Side-chain changes in a minibinder for a Corynebacterium protein

The target is a phosphotyrosine protein phosphatase I domain-containing protein from Corynebacterium.

Target sequence: MSEILYVSGSNMGMSRIAEGLTRHVAPSVTVFSAGIDVDPDDRGVDEDARLACAEIGARCDGDPLQLTASLADRADVVVVLGDIDVSDHVAPDVATQRWEIRDPADDGIRGVERYRRLRDDLRERIIGVLKELGDDPTAH

Starting minibinder: SLPELQEKLRAKRIIKAAAQGSKAEYQQRVINTRRKGGDSPRARKIVANLKQNLKDIDKELAALEAKEKALEKAVAEAEGQ

Co-folded model of the target and the binder:
Amino acid sequence: MSEILYVSGSNMGMSRIAEGLTRHVAPSVTVFSAGIDVDPDDRGVDEDARLACAEIGARCDGDPLQLTASLADRADVVVVLGDIDVSDHVAPDVATQRWEIRDPADDGIRGVERYRRLRDDLRERIIGVLKELGDDPTAH
Amino acid sequence: SLPELQEKLRAKRIIKAAAQGSKAEYQQRVINTRRKGGDSPRARKIVANLKQNLKDIDKELAALEAKEKALEKAVAEAEGQ
């Protein structure tokens, strides 16, 4: 049984989507997400991200969680979403992957359509990492 | 505006439906895990994780239902303008 940690900047978008999609396709996998620079006053997930996940039946919720060394040490793999520096929190001996994620906002795509595209890209990558870990990506 | 409120209500209902579906799925997985694995240590761990998820889903559903009710009231008030 694998434990997966997804990491992004704020933990209100991409990493919450990745966590929710992983839980959706492999409900027996232990998964969580965190941010490297969490605003302690932030609550919830971006509503457009929640809607994009919900359109395919995936639950996307939770409050932003600050990345710590103890969180990273629990994971069998840490997946870093985009070009962010996790070296302050993730020890070098922790198995770590980096996913280059093209943000549709860079092409002027906003709102729920931005998150639909992120959702679809992340879903393909999530299936890939689950197969690498030997977990069943079709558990439901 | 009324169109904006209506879109927020529609979005909230879609999010709520996904949470309701997840609840039903997790409830069924508890049943299936106990049937297949009985009271084994592995089955107990899987059931505990599923039950924690069910608690989180119930908390989220309560929040979603409250927000849905508030949006329904706001839409009704805007329609009366």
């Amino acid at each position: 049984m694998s434990e997966i940690l997804y990491v992004s900047g704020s933990n209100m978008g991409m990493s919450r989507i990745a966590e929710g999609l992983t839980r959706h396709v492999a409900p027996s996998v232990t998964v969580f997400s965190a941010g490297i620079d969490v605003d302690p006053d932030d609550r919830g997930v971006d509503e457009d991200a929640r809607l994009a996940c919900a359109e395919i039946g995936a639950r996307c919720d939770g409050d932003p969680l600050q990345l710590t060394a103890s969180l990273a040490d629990r994971a069998d793999v840490v997946v870093v979403l985009g070009d962010i520096d996790v070296s302050d929190h993730v020890a070098p001996d922790v198995a770590t992957q980096r996913w280059e994620i093209r943000d549709p906002a860079d092409d002027g795509i906003r709102g729920v359509e931005r998150y639909r595209r992120l959702r679809d890209d992340l879903r393909e990558r999530i299936i890939g990492v689950l197969k690498e870990l030997g977990d069943d990506p079709t558990a439901h | 505006s009324l169109p904006e409120l209506q879109e927020k209500l529609r979005a909230k209902r879609i999010i709520k439906a996904a949470a309701q579906g997840s609840k039903a799925e997790y409830q069924q997985r508890v049943i299936n895990t106990r049937r297949k694995g009985g009271d084994s240590p592995r089955a107990r761990k899987i059931v505990a994780n599923l039950k924690q998820n069910l608690k989180d889903i119930d908390k989220e559903l309560a929040a979603l239902e409250a927000k849905e009710k508030a949006l329904e009231k706001a839409v009704a008030e805007a329609e009366g303008q």

All structures and changes in binding described here are predictions, not measurements.

The first candidate carries the binder mutation I14Y and ranks far worse than the starting design. I14, on the binder's first helix, rests against the target's L51 and A54. With tyrosine there, the binder has no reliable predicted position on the target, perhaps because the ring is too bulky for this small hydrophobic patch. The starting design remains the template, the best design so far, on which each new mutation is made.

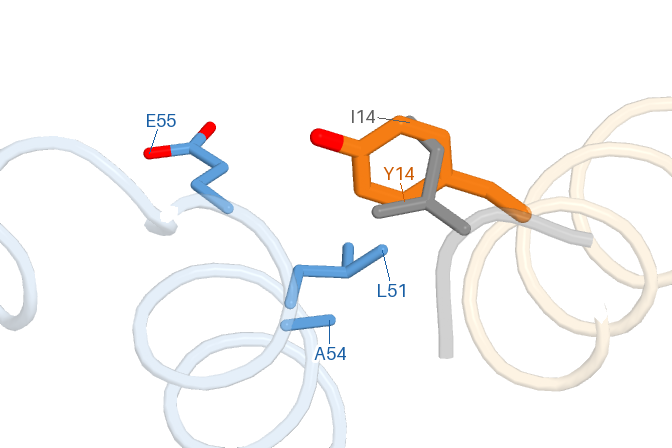
I14Y near target L51, A54 and E55, with the old side chain in gray, the new one in orange and target residues in blue. In every panel, a dashed line is a polar contact in that particular model; the description keeps to bonds found in a majority of the models.

E25L is expected to be a stronger binder. Farther along the first helix, the glutamate lies against target H140, while the leucine only brushes target H24. So little new contact suggests that the benefit may come from removing a charge at the interface. This candidate becomes the template.

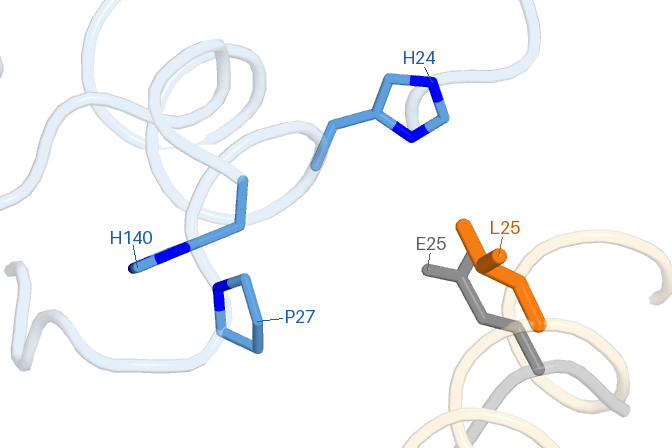
E25L with the target's H24, P27 and H140.

R42V, on the second helix, comes out behind in the prediction. The arginine grazes target M1, and the valine makes no lasting contact with the target. Binder E60 gains a salt bridge to target R59, so the contacts do not readily explain the setback. R42 stays.

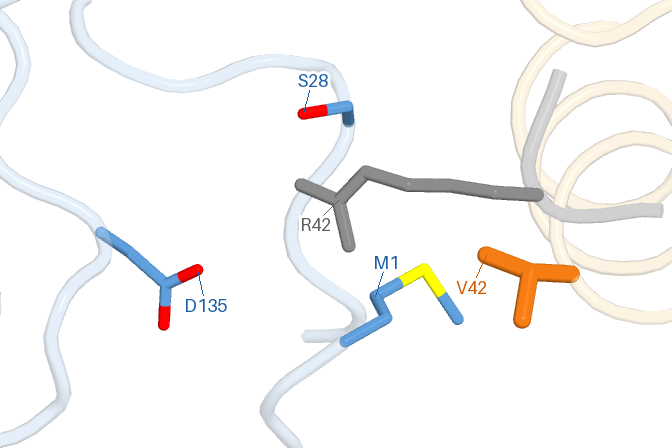
R42V alongside target M1, S28 and D135.

A18L is predicted to be strongly deleterious. This first-helix alanine fits against the target's A54 and G57, and with leucine the complex can no longer be modelled with confidence. Such small residues let two backbones approach closely, probably leaving no room for a larger side chain.

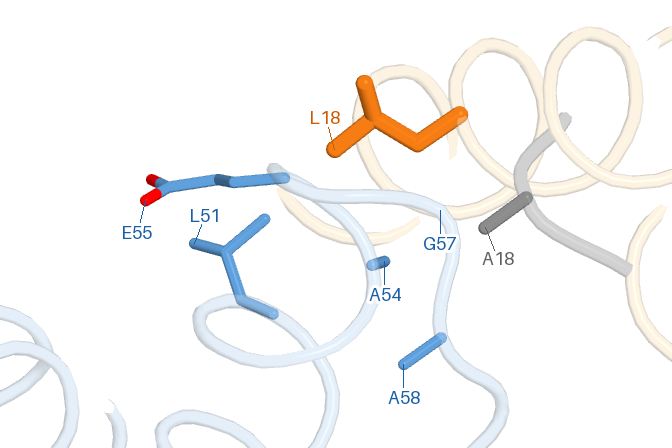
A18L and the target surface around A54 and G57.

I15K ranks far below the template. From the first helix, I15 nestles against target R50, L51 and A54, whereas the lysine version finds no convincing way to dock. A likely cause is that it brings a positive charge onto a hydrophobic patch, right beside an arginine.

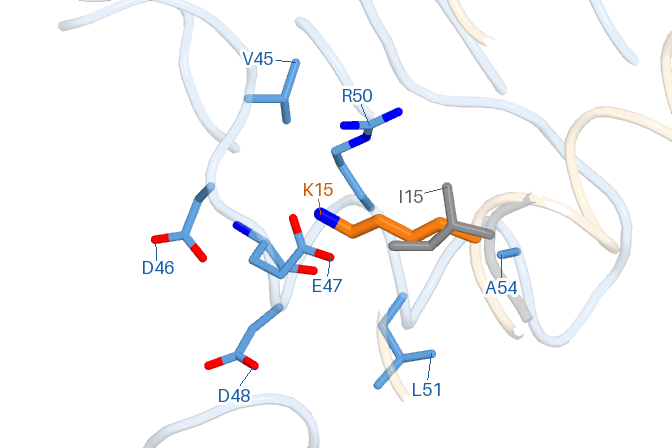
I15K laid onto the template's pose, near target E47, R50, L51 and A54.

I15L is expected to be a much weaker binder. Leucine matches isoleucine in size and greasiness, yet the fit against target R50, L51 and A54 gives way to an uncertain placement. Together, the two mutations at this position suggest that hydrophobicity is not enough and that the site suits isoleucine's shape, branched close to the backbone.

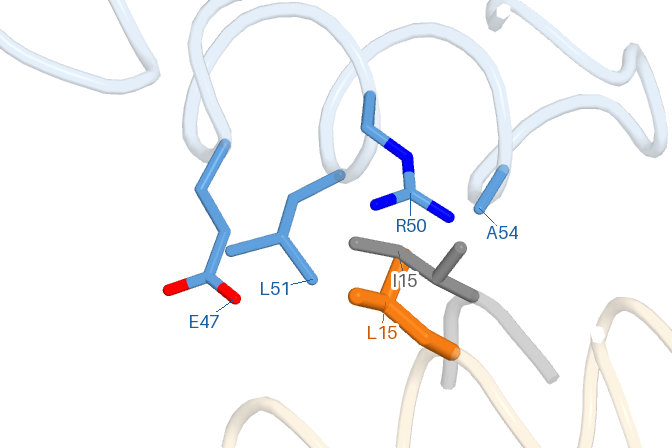
I15L facing the target's E47, R50, L51 and A54.

Y26H comes out far ahead in the prediction. In the template, this first-helix tyrosine leans on target R23 and hydrogen bonds to its backbone. Histidine gives up that bond but touches both R23 and P27. Binder L25 also settles onto target P27, and binder N49 onto target T30, so the smaller ring may let the surrounding surfaces meet more closely. H26 joins L25 in the template.

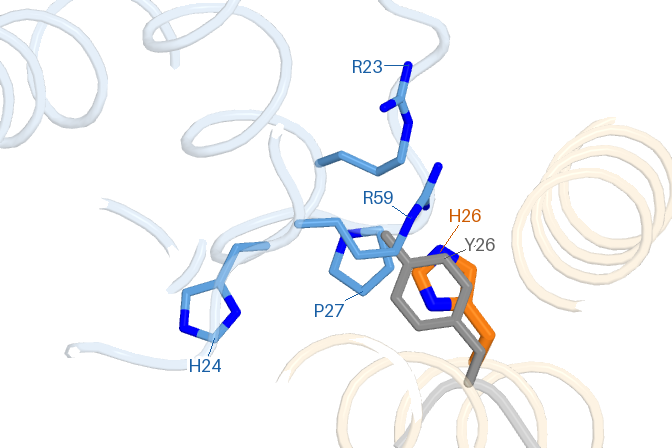
Y26H among target R23, H24, P27 and R59.

K36H is predicted to be neutral. Neither lysine nor histidine at this first-helix position keeps up a contact with the target, which is consistent with the lack of effect. The template keeps K36.

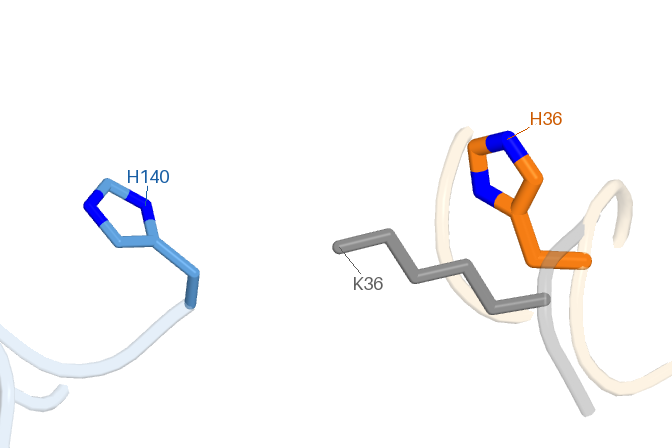
K36H, shown with target H140.

N49W is expected to hurt badly. On the second helix, the asparagine hydrogen bonds to the backbone of target V29 and sits against T30. With tryptophan, no dependable bound arrangement emerges. Its double ring probably cannot fit where a small amide meets the target's backbone.

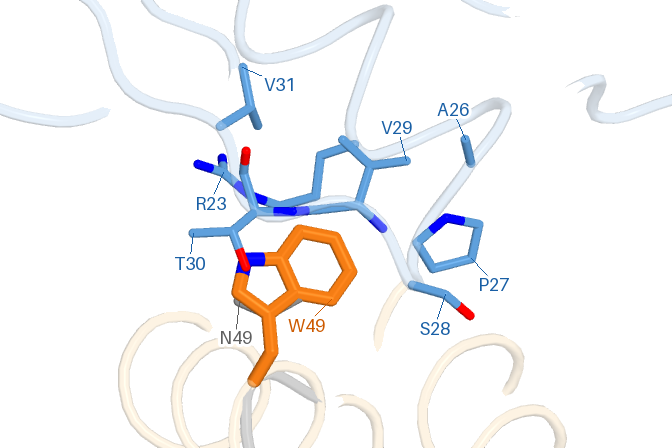
N49W overlaid on the template's pose, by target P27, S28, V29 and T30.

With L64A, the design ranks far worse. L64, on the second helix, only skims target R50, yet trimming it leaves the binder's placement in doubt. That slight contact does not account for so large an effect. The leucine might instead help hold the binder's own helices together.

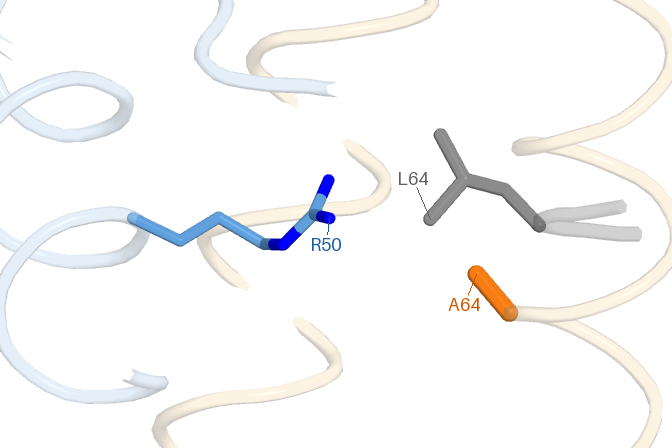
L64A next to target R50.

A18L, now made on the template containing H26, again comes out far behind in the prediction. Alanine's close fit to target A54 and G57 is once more replaced by an unreliable model of the complex. The change at binder position 26 has apparently opened no extra space here.

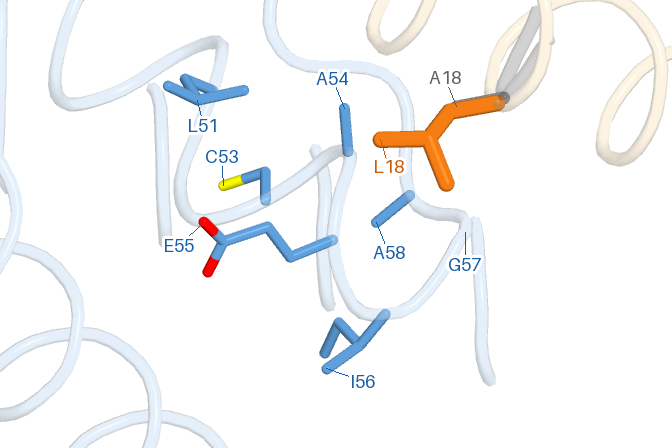
A18L placed on the template's pose, with target residues including L51, A54 and G57.

L64M is predicted to be highly deleterious. Leucine's glancing contact with target R50 gives way to a complex with no well-defined arrangement. Since both small alanine and long, flexible methionine fare poorly, leucine's particular shape may matter, though the target contacts do not show why.

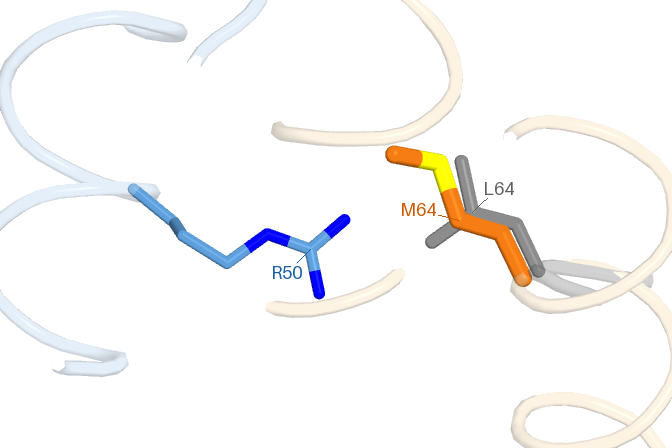
L64M superimposed on the template's pose, beside target R50.

The candidate with I57E is expected to be a far weaker binder. I57, on the second helix, lies along target R59. Glutamate keeps that contact and adds a salt bridge, but binder L25 and H26 both lose target P27, and binder I46 loses target M1. The new charge pair seems to come at the price of a poorer fit elsewhere.

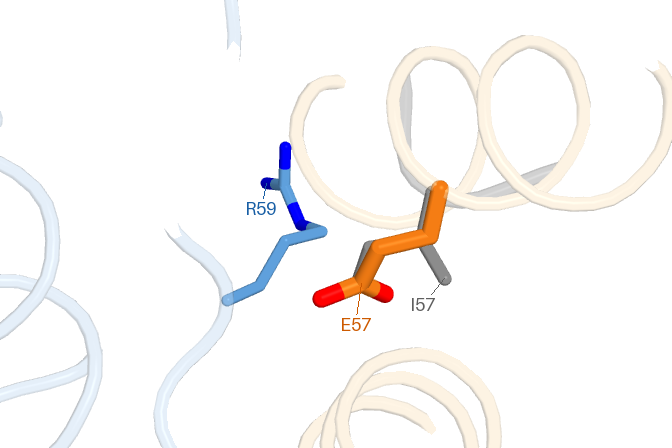
I57E and the target's R59.

L25I ranks much worse than the template. Leucine sits against target P27, which isoleucine hardly reaches. Moving the branch toward the backbone plausibly takes bulk away from where the proline lies. Binder positions 15 and 25 thus favor opposite members of the same pair of isomers.

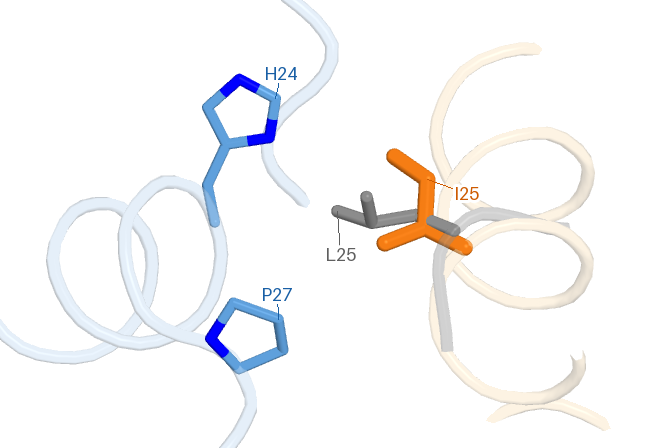
L25I near target H24 and P27.

N53Q, on the second helix, is expected to hurt considerably. Both amides touch target R23, and binder R29 gains a hydrogen bond to the backbone of target H24. However, binder L25 and H26 come away from target P27, and binder I46 from target M1, just as with I57E. The extra methylene may push the binder out of its seat.

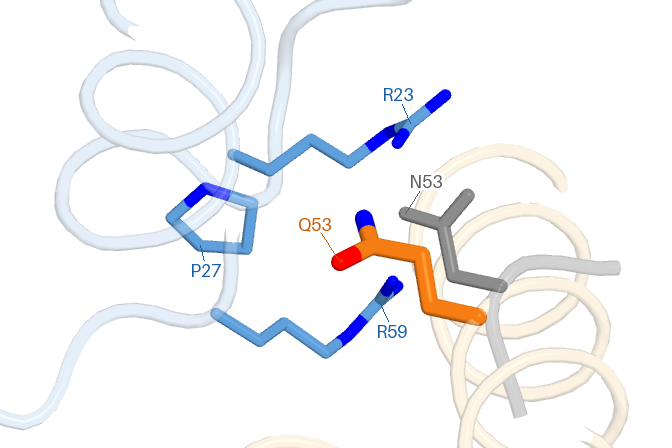
N53Q with target R23, P27 and R59.

K36T ranks about level with the template. Like lysine and histidine, threonine has no persistent contact with the target here, so the position appears tolerant. The mutation is not carried forward.

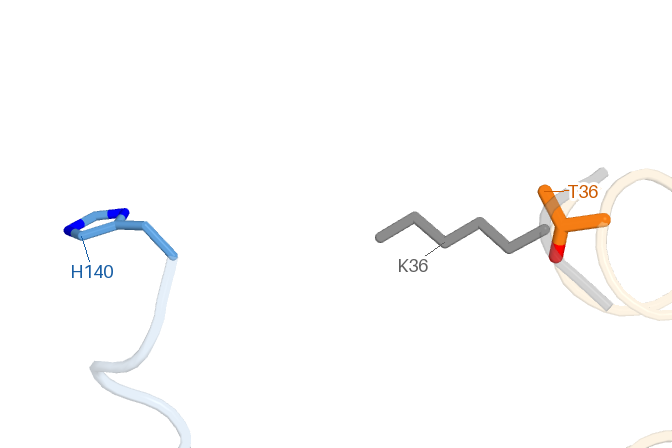
K36T, drawn with the target's H140.

R29A is predicted to be beneficial. The first-helix arginine touches target P27 and hydrogen bonds to S28, while alanine keeps only the P27 contact. Binder L25 now also rests on target H24, and binder E60 meets target R59 and forms a salt bridge with it, although binder N49 loses its hydrogen bond to target V29. Removing a long side chain may allow a better overall fit that outweighs the lost bonds. A29 enters the template.

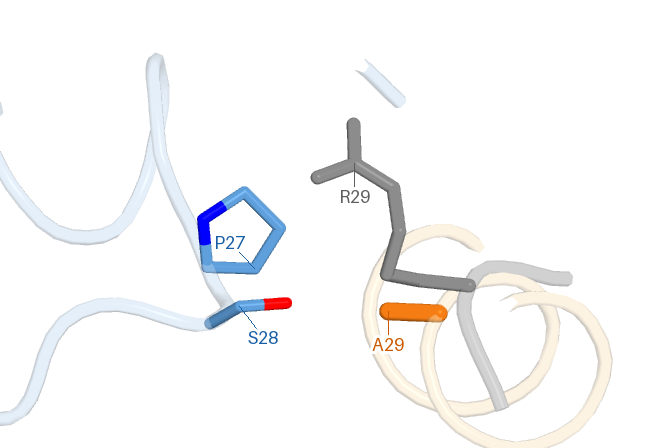
R29A beside target P27 and S28.

The best design overall is E25L+Y26H+R29A. It ranks far better than the start, and its interface is predicted with confidence.

Final sequence: SLPELQEKLRAKRIIKAAAQGSKALHQQAVINTRRKGGDSPRARKIVANLKQNLKDIDKELAALEAKEKALEKAVAEAEGQ

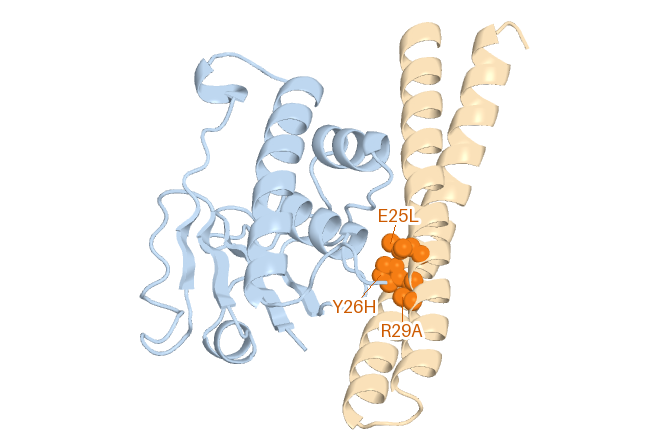
The whole final complex, with the target in pale blue, the binder in pale orange and the side chains that differ from the start as orange spheres.

The predictions favor a binder whose first helix fits closely against two areas of the target. At the patch around target L51 and A54, binder A11, I14, I15 and A18 supply hydrophobic contact, with isoleucine preferred at 14 and 15 and a small side chain at 18. Around target R23, H24 and P27, the favored binder residues are leucine at 25, a compact histidine ring at 26 and alanine at 29.

On the second helix, the predictions favor short amides at 49 and 53, against target T30 and R23, and a hydrophobic isoleucine at 57, against target R59. Binder R42 and L64 are worth keeping despite their scant contact, while position 36 accepts both alternatives tried. Modelled salt bridges link binder K12 to target E47 and binder E60 to target R50 and R59, though no candidate tests them directly.

The changes to avoid, according to the predictions, are added bulk at binder positions 14, 18, 49 and 53, charge at 15 or 57, and swaps between leucine and isoleucine at 15 or 25. On this surface, matching shape appears to count for more than adding a hydrogen bond or salt bridge.